The target was a DUF559 domain-containing protein from Bacteroidota. Its binding site comprised two helical stretches and nearby loops, with exposed aromatic side chains bordered by charged ones.

Target sequence: MKRRPQIHDLKHLEPFRKQLRKNLTPAEAYLWTYLQTGKLNGLKFRRQHSIKNYIVDFYCAKHKLVIELDGNRHNEPVQKEKDNNRDSDVAALGISILRYENEYVFEKSPHILNVIKKHCGID

Starting nanobody: EVQLVESGGGLVQPGGSLRLSCAASGGTSSSNVMGWFRQAPGKEREFVAAINLDNGRPAYADSVKGRFTISADNSKNTAYLQMNSLKPEDTAVYYCAKFGGSKGSDWGQGTLVTVSS

Predicted starting complex, target first:
């Protein structure tokens, strides 16, 4: 008899989630400075959250918002195909995805934070 | 592949100063932003300062504003962190970082800064 798996926080992904939180990229660690502990207008984000069999960089459950930071978006055709499939699966769950290049995070963090707030109906 | 080499760590008394250097070599990167993060024992790595080597624009964590100054020598692909008015709370391993490489982000090996009497 097969059980229908949970969509969020699957246990078999927990070791990978713990490892990824320990090995944040500089851009992820930089953005987390502004998102942690509800700093952005009380919005609660989780790092390295699992959705189905995917791990996403940041997730706000209340507003069904994923934020992805990608430092290698242009170099990997096979990886781009996998990302498109993941994005489609995530979107089918009613979850929005904001995607930014790592370099953009440093230069445009105020803009990124404003986009997040607007998506969540804040200001 | 980009390689990051930090130097300048050490033991210093409270109120003292240190200057860290980070030289980037090898590889081609899509990002010209370099910075410093630090990690105290039992804590997560936290942002300290970063600078865009192309335009010289810096950013600082609130805990170090006014005490630390980041600068760059773009001709040497090197960032410098001048740390003044050091406090025991600044004790950590300081990691150089380069934002947004083609295969993700790069970290240096870390240099230990100890602020103690």
């Amino acid at each position: 008899m097969k059980r229908r798996p949970q969509i969020h926080d699957l246990k078999h992904l927990e070791p990978f989630r713990k490892q990824l939180r320990k090995n944040l990229t500089p851009a992820e660690a930089y953005l987390w400075t502004y998102l942690q502990t509800g700093k952005l207008n009380g919005l609660k984000f989780r790092r390295q959250h699992s959705i189905k069999n995917y791990i996403v960089d940041f997730y706000c459950a209340k507003h069904k918002l994923v934020i992805e930071l990608d430092g290698n978006r242009h170099n990997e055709p096979v990886q781009k195909e996998k990302d498109n499939n993941r994005d489609s699966d995530v979107a089918a769950l009613g979850i929005s995805i904001l995607r930014y290049e790592n370099e953009y995070v440093f230069e445009k963090s105020p803009h990124i934070l404003n986009v997040i707030k607007k998506h969540c109906g804040i200001d | 592949e980009v390689q990051l080499v930090e130097s300048g760590g050490g033991l210093v008394q409270p109120g003292g100063s240190l200057r860290l250097s980070c030289a980037a070599s090898g590889g081609t990167s899509s990002s010209n932003v370099m910075g410093w993060f630090r990690q105290a024992p039992g804590k997560e790595r936290e942002f300290v300062a970063a600078i865009n080597l192309d335009n010289g624009r810096p950013a600082y964590a609130d805990s170090v504003k006014g005490r630390f100054t980041i600068s760059a020598d773009n001709s040497k692909n090197t960032a410098y962190l001048q740390m003044n008015s050091l406090k025991p709370e600044d004790t950590a391993v300081y990691y150089c970082a380069k934002f947004g490489g083609s295969k993700g982000s790069d970290w240096g090996q870390g240099t230990l800064v100890t602020v103690s009497s």

All structures and changes in binding were computed predictions, with nothing measured at the bench. Residues are numbered sequentially along each chain, without an antibody numbering scheme. Each mutant was made from, and compared with, the template: the best nanobody up to that point.

## Mutant 1

Threonine went in place of Ser31, leucine of Val33, alanine of Gly100 and asparagine of Ser102. In CDR1, Ser31 had rested against target Glu103 and Val33 against target Phe106; the two CDR3 residues had made little contact. The mutant ranked worse. Both CDR1 contacts survived, but the nanobody shifted and its Arg57 lost a salt bridge to target Glu107. Added bulk may have displaced it.

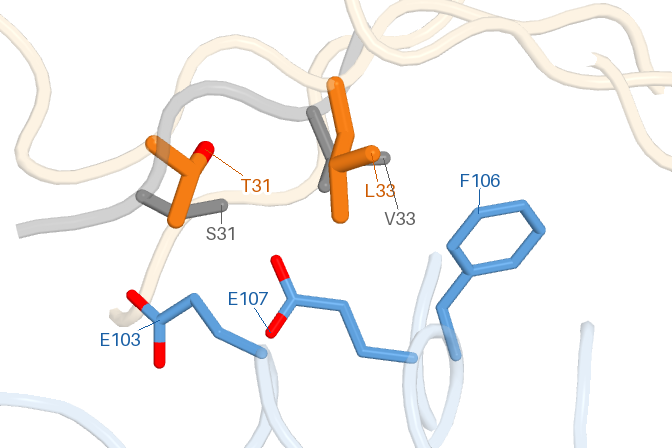
Leu33 and Thr31 near target Glu103, Phe106 and Glu107, with old side chains gray, new ones orange and target residues blue. Throughout, dashed lines are the polar contacts of just the one model drawn; the text follows the consensus of the predictions, so the two can differ.

## Mutant 2

CDR3 received tryptophan in place of Phe99 and lysine in place of Gly100. Phe99 had packed against target Pro26, Ala27, Tyr30 and Phe106, while Gly100 had grazed target Asn102 and Glu103. The prediction put this mutant far behind. Trp99 missed Tyr30 and Lys100 gained nothing, so the larger ring possibly fitted this hydrophobic patch less well.

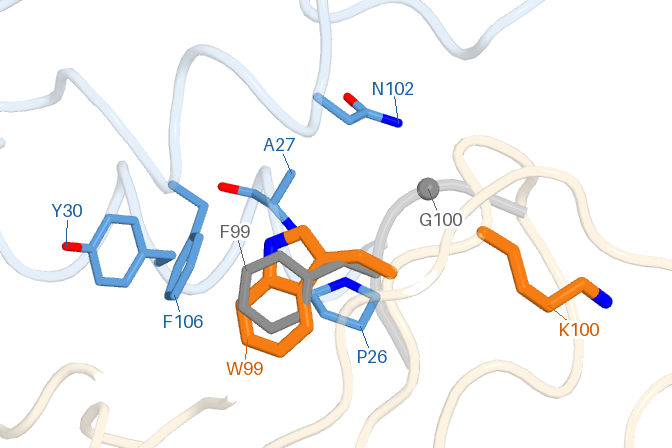
Trp99 and Lys100 with target Pro26, Ala27, Tyr30, Asn102 and Phe106, the old binder laid onto the new pose.

## Mutant 3

This mutant carried alanine in place of Ser31, valine of Ile51, glycine of Ser105 and glutamate of Asp106. Only Ser31, against target Glu103, had made appreciable contact. It ranked better and became the template. Nanobody Gly104 gained a backbone hydrogen bond to target Ala27, and framework Phe47 reached target Thr33, although some packing on Pro26 and Ala27 was lost. Gly105 perhaps let CDR3 settle closer, but no replacement was tested alone.

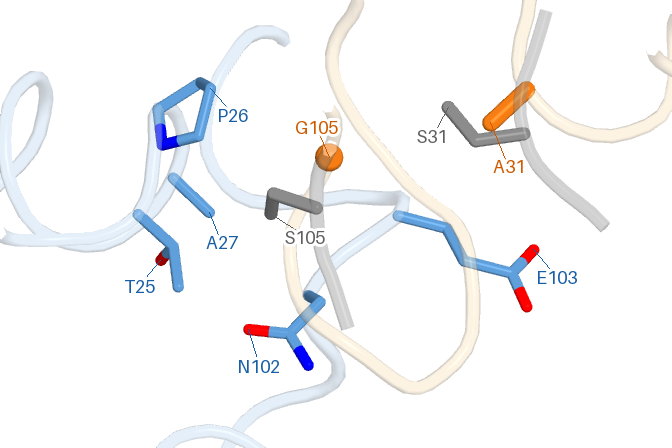
Ala31 and Gly105 near target Thr25, Pro26, Ala27, Asn102 and Glu103.

## Mutant 4

Tyrosine was put in place of Gly100, which skimmed target Asn102 and Glu103, and valine in place of Gly104, backbone partner of target Ala27. The result ranked far worse. No reliable binding arrangement emerged; the loop may have needed glycine's small size or flexibility.

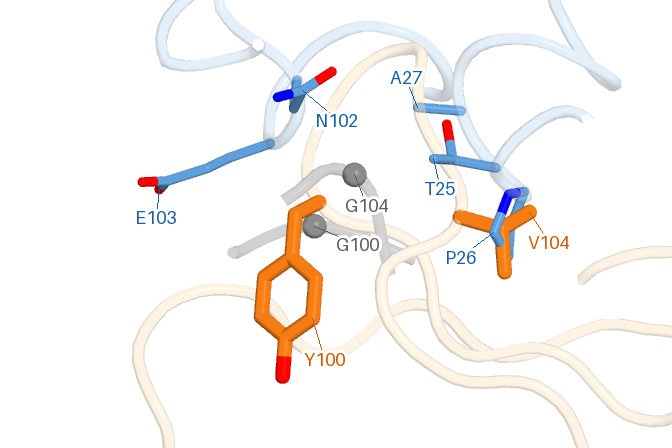
Val104 and Tyr100, laid onto the earlier pose, near target Thr25, Pro26, Ala27, Asn102 and Glu103.

## Mutant 5

Aspartate in place of Ser30, which brushed target Glu103, accompanied valine in place of Ala59, a CDR2 contact of target Phe106. The pair came out ahead in the prediction and was carried forward. Val59 still met Phe106, and new hydrogen bonds joined nanobody Glu44 to target Trp32 and the Gly101 backbone to that of target Glu103. Ala31 lost its contact. Since Asp30 brought like charge near Glu103, fuller hydrophobic packing by valine seemed the likelier, though unproven, benefit.

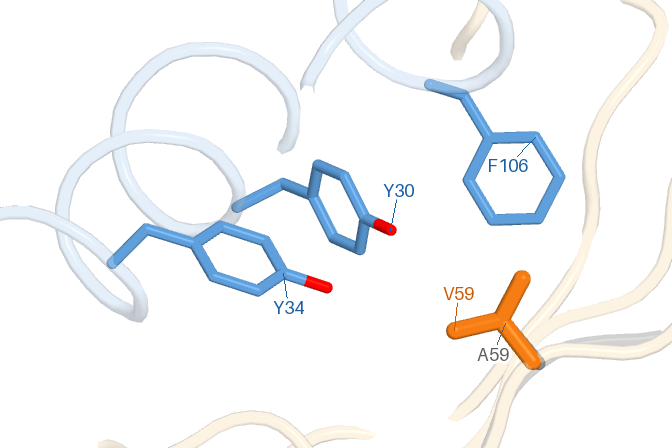
Val59 beside target Tyr30, Tyr34 and Phe106.

## Mutant 6

Leucine stood in place of Val33, tryptophan of Ala97, asparagine of Gly100 and histidine of Gly101. The original residues had respectively touched target Phe106, packed on Pro26, grazed Asn102 and Glu103, and bonded to the Glu103 backbone. This mutant fell far behind in the prediction. It could not be docked with confidence, plausibly because every replacement added bulk.

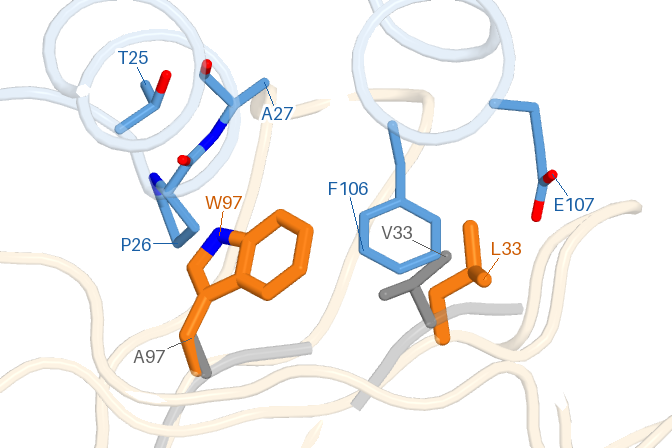
Leu33 and Trp97, laid onto the earlier pose, near target Thr25, Pro26, Ala27, Phe106 and Glu107.

## Mutant 7

The replacements were leucine in place of Ala50, methionine of Asn52, serine of Gly101 and alanine of Ser102. Ala50 had touched target Phe106, and the others had hydrogen-bonded to target Glu107, Glu103 and Asn102, respectively. The mutant ranked far worse. Leu50 reached target Tyr30 and Met52 lay against Phe106 and Glu107, but all three bonds vanished, along with the Arg57 salt bridge. Extra hydrophobic contact apparently could not repay those polar losses.

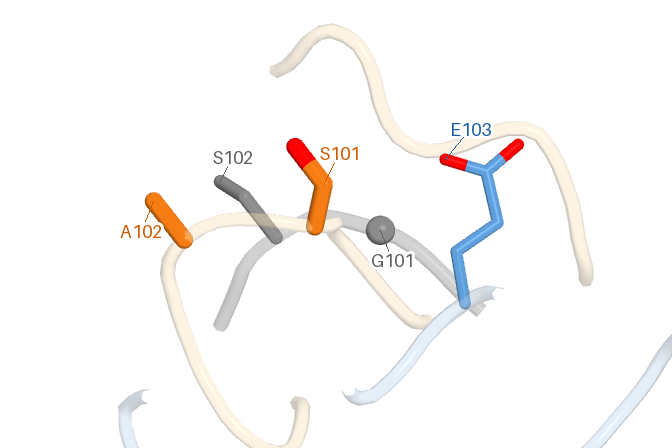
Ala102 and Ser101 near target Glu103.

## Mutant 8

Proline took the place of Gly100, at the edge of target Asn102 and Glu103, and glutamate that of Gly104, bonded to target Ala27. A far worse ranking followed. The backbone bonds from positions 101 and 104 disappeared, as did the Arg57 salt bridge, despite new framework contacts. Losing the glycines probably reshaped CDR3.

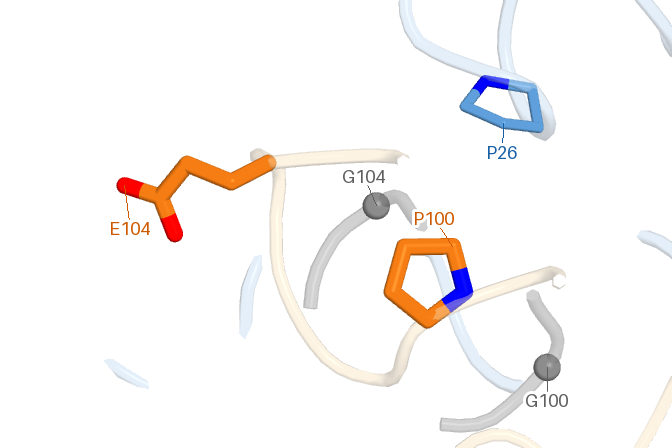
Glu104 and Pro100 near target Pro26, the old binder laid onto the new pose.

## Mutant 9

Glycine went in place of Ala50, leucine of Arg57, valine of Gly101 and asparagine of Ser102. Ala50 had packed on target Phe106, Arg57 had held the Phe106 backbone and Glu107, and the CDR3 pair had bonded to target Glu103 and Asn102. The mutant came out far behind in the prediction. Those contacts faded or vanished, and the new asparagine leaned on target Arg73. Leucine, uncharged and unable to form side-chain hydrogen bonds, was a likely contributor.

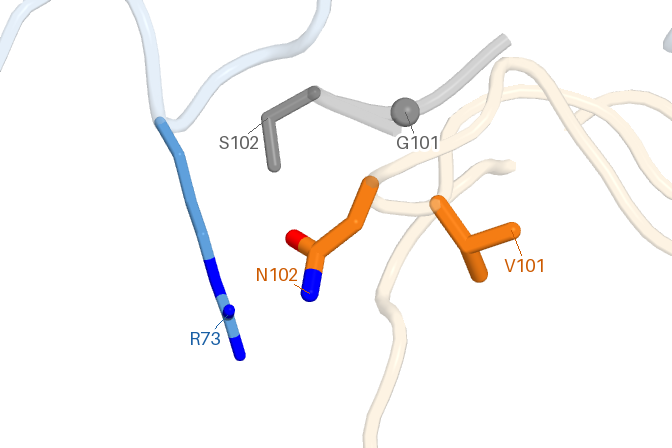
Nanobody Asn102 and Val101 near target Arg73, the old binder laid onto the new pose.

## Mutant 10

Here alanine was in place of Val33, methionine of Ala97, tyrosine of Gly100 and proline of Gly104. Their predecessors had contacted target Phe106, Pro26, the Asn102–Glu103 edge and Ala27, respectively. It ranked far worse. No trustworthy complex was obtained, leaving the cause open, though mutant 4 had lost the same glycines with the same result.

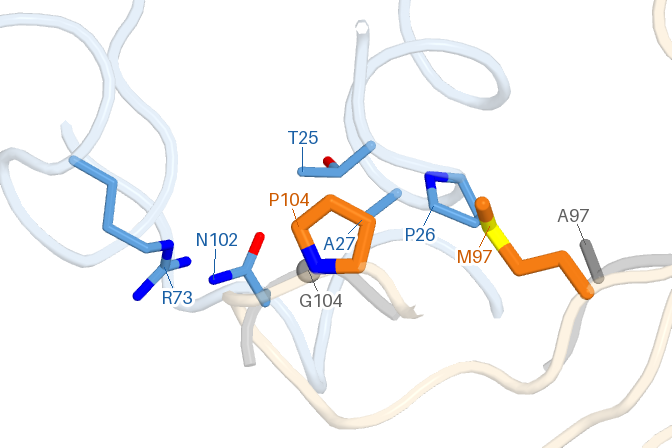
Pro104 and Met97, laid onto the earlier pose, near target Thr25, Pro26, Ala27, Arg73 and Asn102.

## Mutant 11

Phenylalanine in place of Ala50, which touched target Phe106, was paired with threonine in place of Ser102, which shared a backbone hydrogen bond with target Asn102. The prediction left this mutant behind the template. Both interactions persisted, so the contacts offered no explanation.

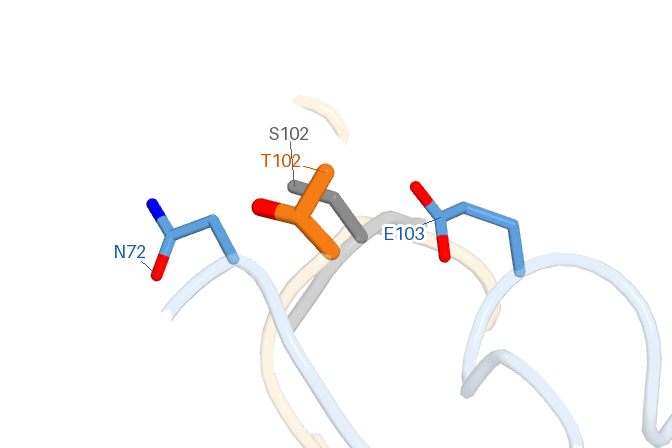
Thr102 near target Asn72 and Glu103.

## Mutant 12

Glycine was introduced in place of Arg57, partner of target Phe106 and Glu107, and threonine in place of Gly100, which grazed target Asn102 and Glu103. The combination ranked far worse. Gly57 made no lasting contact, and nanobody residues 101 and 102 lost their backbone bonds. Both CDR2 and CDR3 thus appeared to have loosened.

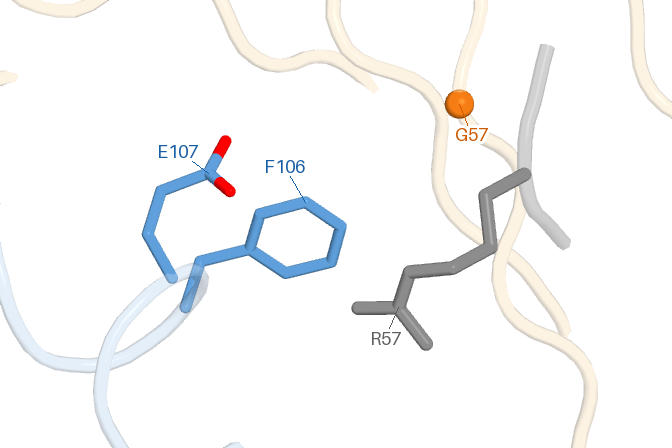
Gly57 near target Phe106 and Glu107.

## Mutant 13

CDR3 took isoleucine in place of Phe99, tyrosine of Gly101, serine of Lys103 and alanine of Gly104. Phe99 had filled the hydrophobic patch, the glycines had bonded to target Glu103 and Ala27, and Lys103 had brushed target Asn102. This mutant finished far behind in the prediction. Ile99 missed target Ala27 and Tyr30, and the loop's backbone bonds and the Arg57 salt bridge broke. A new bond from nanobody Asn32 to target Glu103 was seemingly too little compensation.

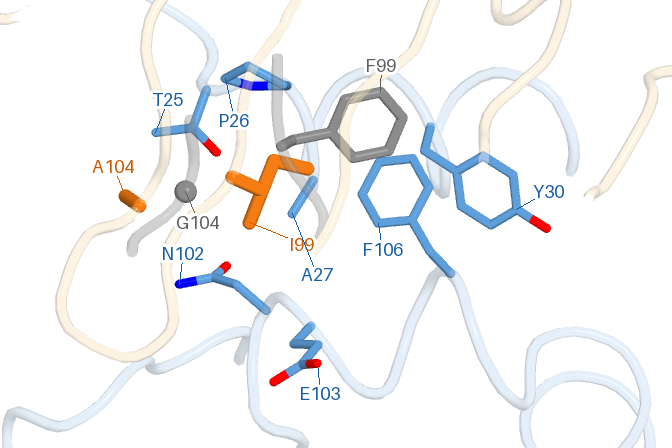
Ile99 and Ala104 with target Thr25, Pro26, Ala27, Tyr30, Asn102, Glu103 and Phe106.

## Mutant 14

Aspartate went in place of both Gly105 and Glu106, each only lightly touching target Pro26. The mutant ranked far worse. Asp105 hydrogen-bonded to target Asn102, but nanobody residues 101, 102 and 104 lost their backbone bonds. These peripheral positions probably mattered through loop shape.

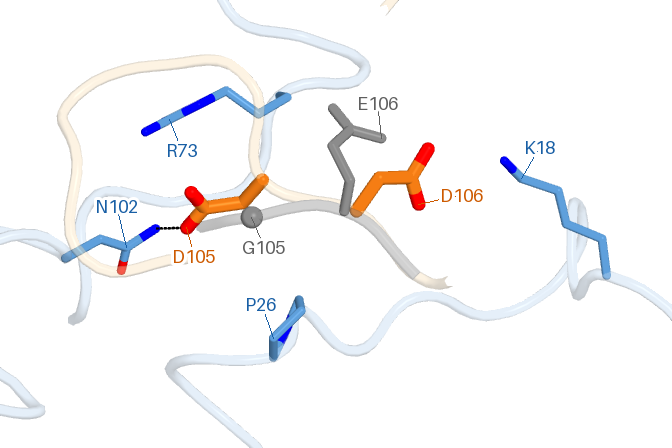
Asp105 and Asp106 near target Lys18, Pro26, Arg73 and Asn102, the old binder laid onto the new pose.

## Mutant 15

Glutamate stood in place of Val51 and Gly104, alanine of Val59 and threonine of Gly100. Val59 had packed on target Phe106 and Gly104 had bonded to target Ala27; the others had made marginal contact. The prediction placed it far behind. Glu104 formed a salt bridge with target Arg73 and Thr100 packed on target Glu103, yet the CDR3 backbone bonds were gone, which likely outweighed these gains.

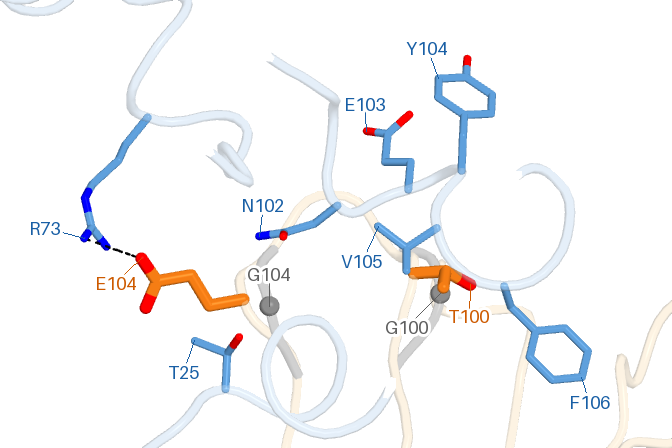
Glu104 and Thr100 near target Thr25, Arg73, Asn102, Glu103, Tyr104, Val105 and Phe106.

## Mutant 16

Tyrosine was put in place of Ala50 and Gly104, asparagine of Arg57 and methionine of Phe99. Ala50, Arg57 and Phe99 had all met target Phe106, and Gly104 had bonded to target Ala27. This mutant ranked far worse. The nanobody shifted, and although both tyrosines found new contacts, Asn57 lost the target and Met99 missed Ala27 and Tyr30. The shorter, neutral asparagine presumably could not replace arginine's hold on target Glu107.

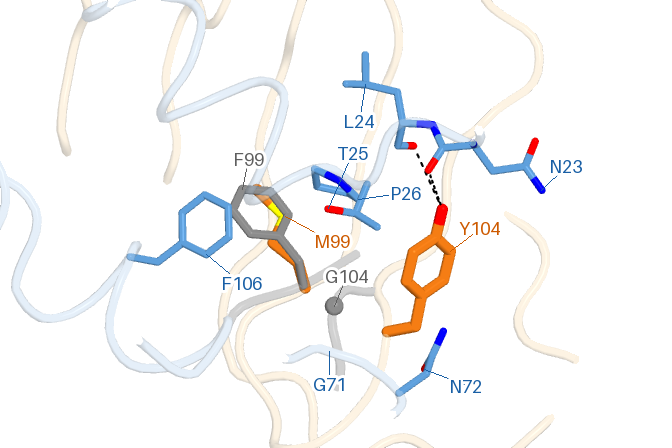
Tyr104 and Met99 near target Asn23, Leu24, Thr25, Pro26, Gly71, Asn72 and Phe106.

## What the predictions favored

Mutant 5 was the best design, combining Asp30, Ala31, Val51, Val59, Gly105 and Glu106. It ranked far better than the starting nanobody, with a moderately confident predicted interface.

Final sequence: EVQLVESGGGLVQPGGSLRLSCAASGGTSDANVMGWFRQAPGKEREFVAAVNLDNGRPVYADSVKGRFTISADNSKNTAYLQMNSLKPEDTAVYYCAKFGGSKGGEWGQGTLVTVSS

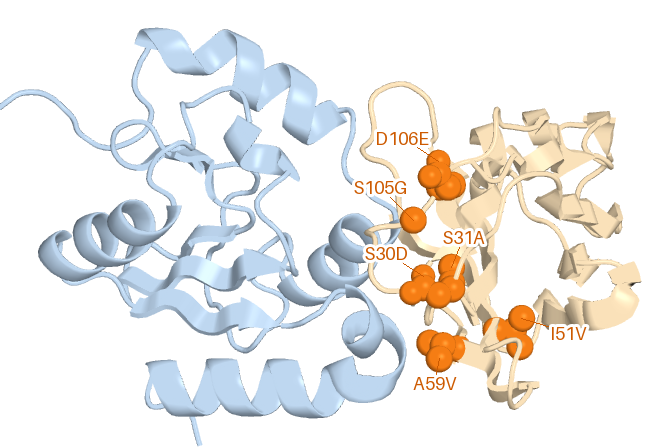
The final complex, with the target pale blue, the nanobody pale orange and side chains differing from the start as orange spheres.

The predictions favored phenylalanine at nanobody position 99, spanning target Pro26, Ala27, Tyr30 and Phe106, with compact hydrophobic residues around it: Val33, Ala50 and Val59 on Phe106, and Ala97 on Pro26. Framework Phe37, Phe47 and Trp107 extended this packing along the helix bearing target Tyr30. At the rim, target Glu107 was best served by a hydrogen-bonding Asn52 and a long, positive Arg57, and target Arg47 by acidic Glu44.

CDR3 fared best with glycine at 100, 101, 104 and 105, and with backbone bonds to target Ala27, Asn102 and Glu103. Because replacements always came in groups, these individual preferences remained inferences. The changes to avoid, by prediction, were those that put side chains on these glycines, removed Arg57, altered Phe99 or resized Ala50, even when they brought new contacts.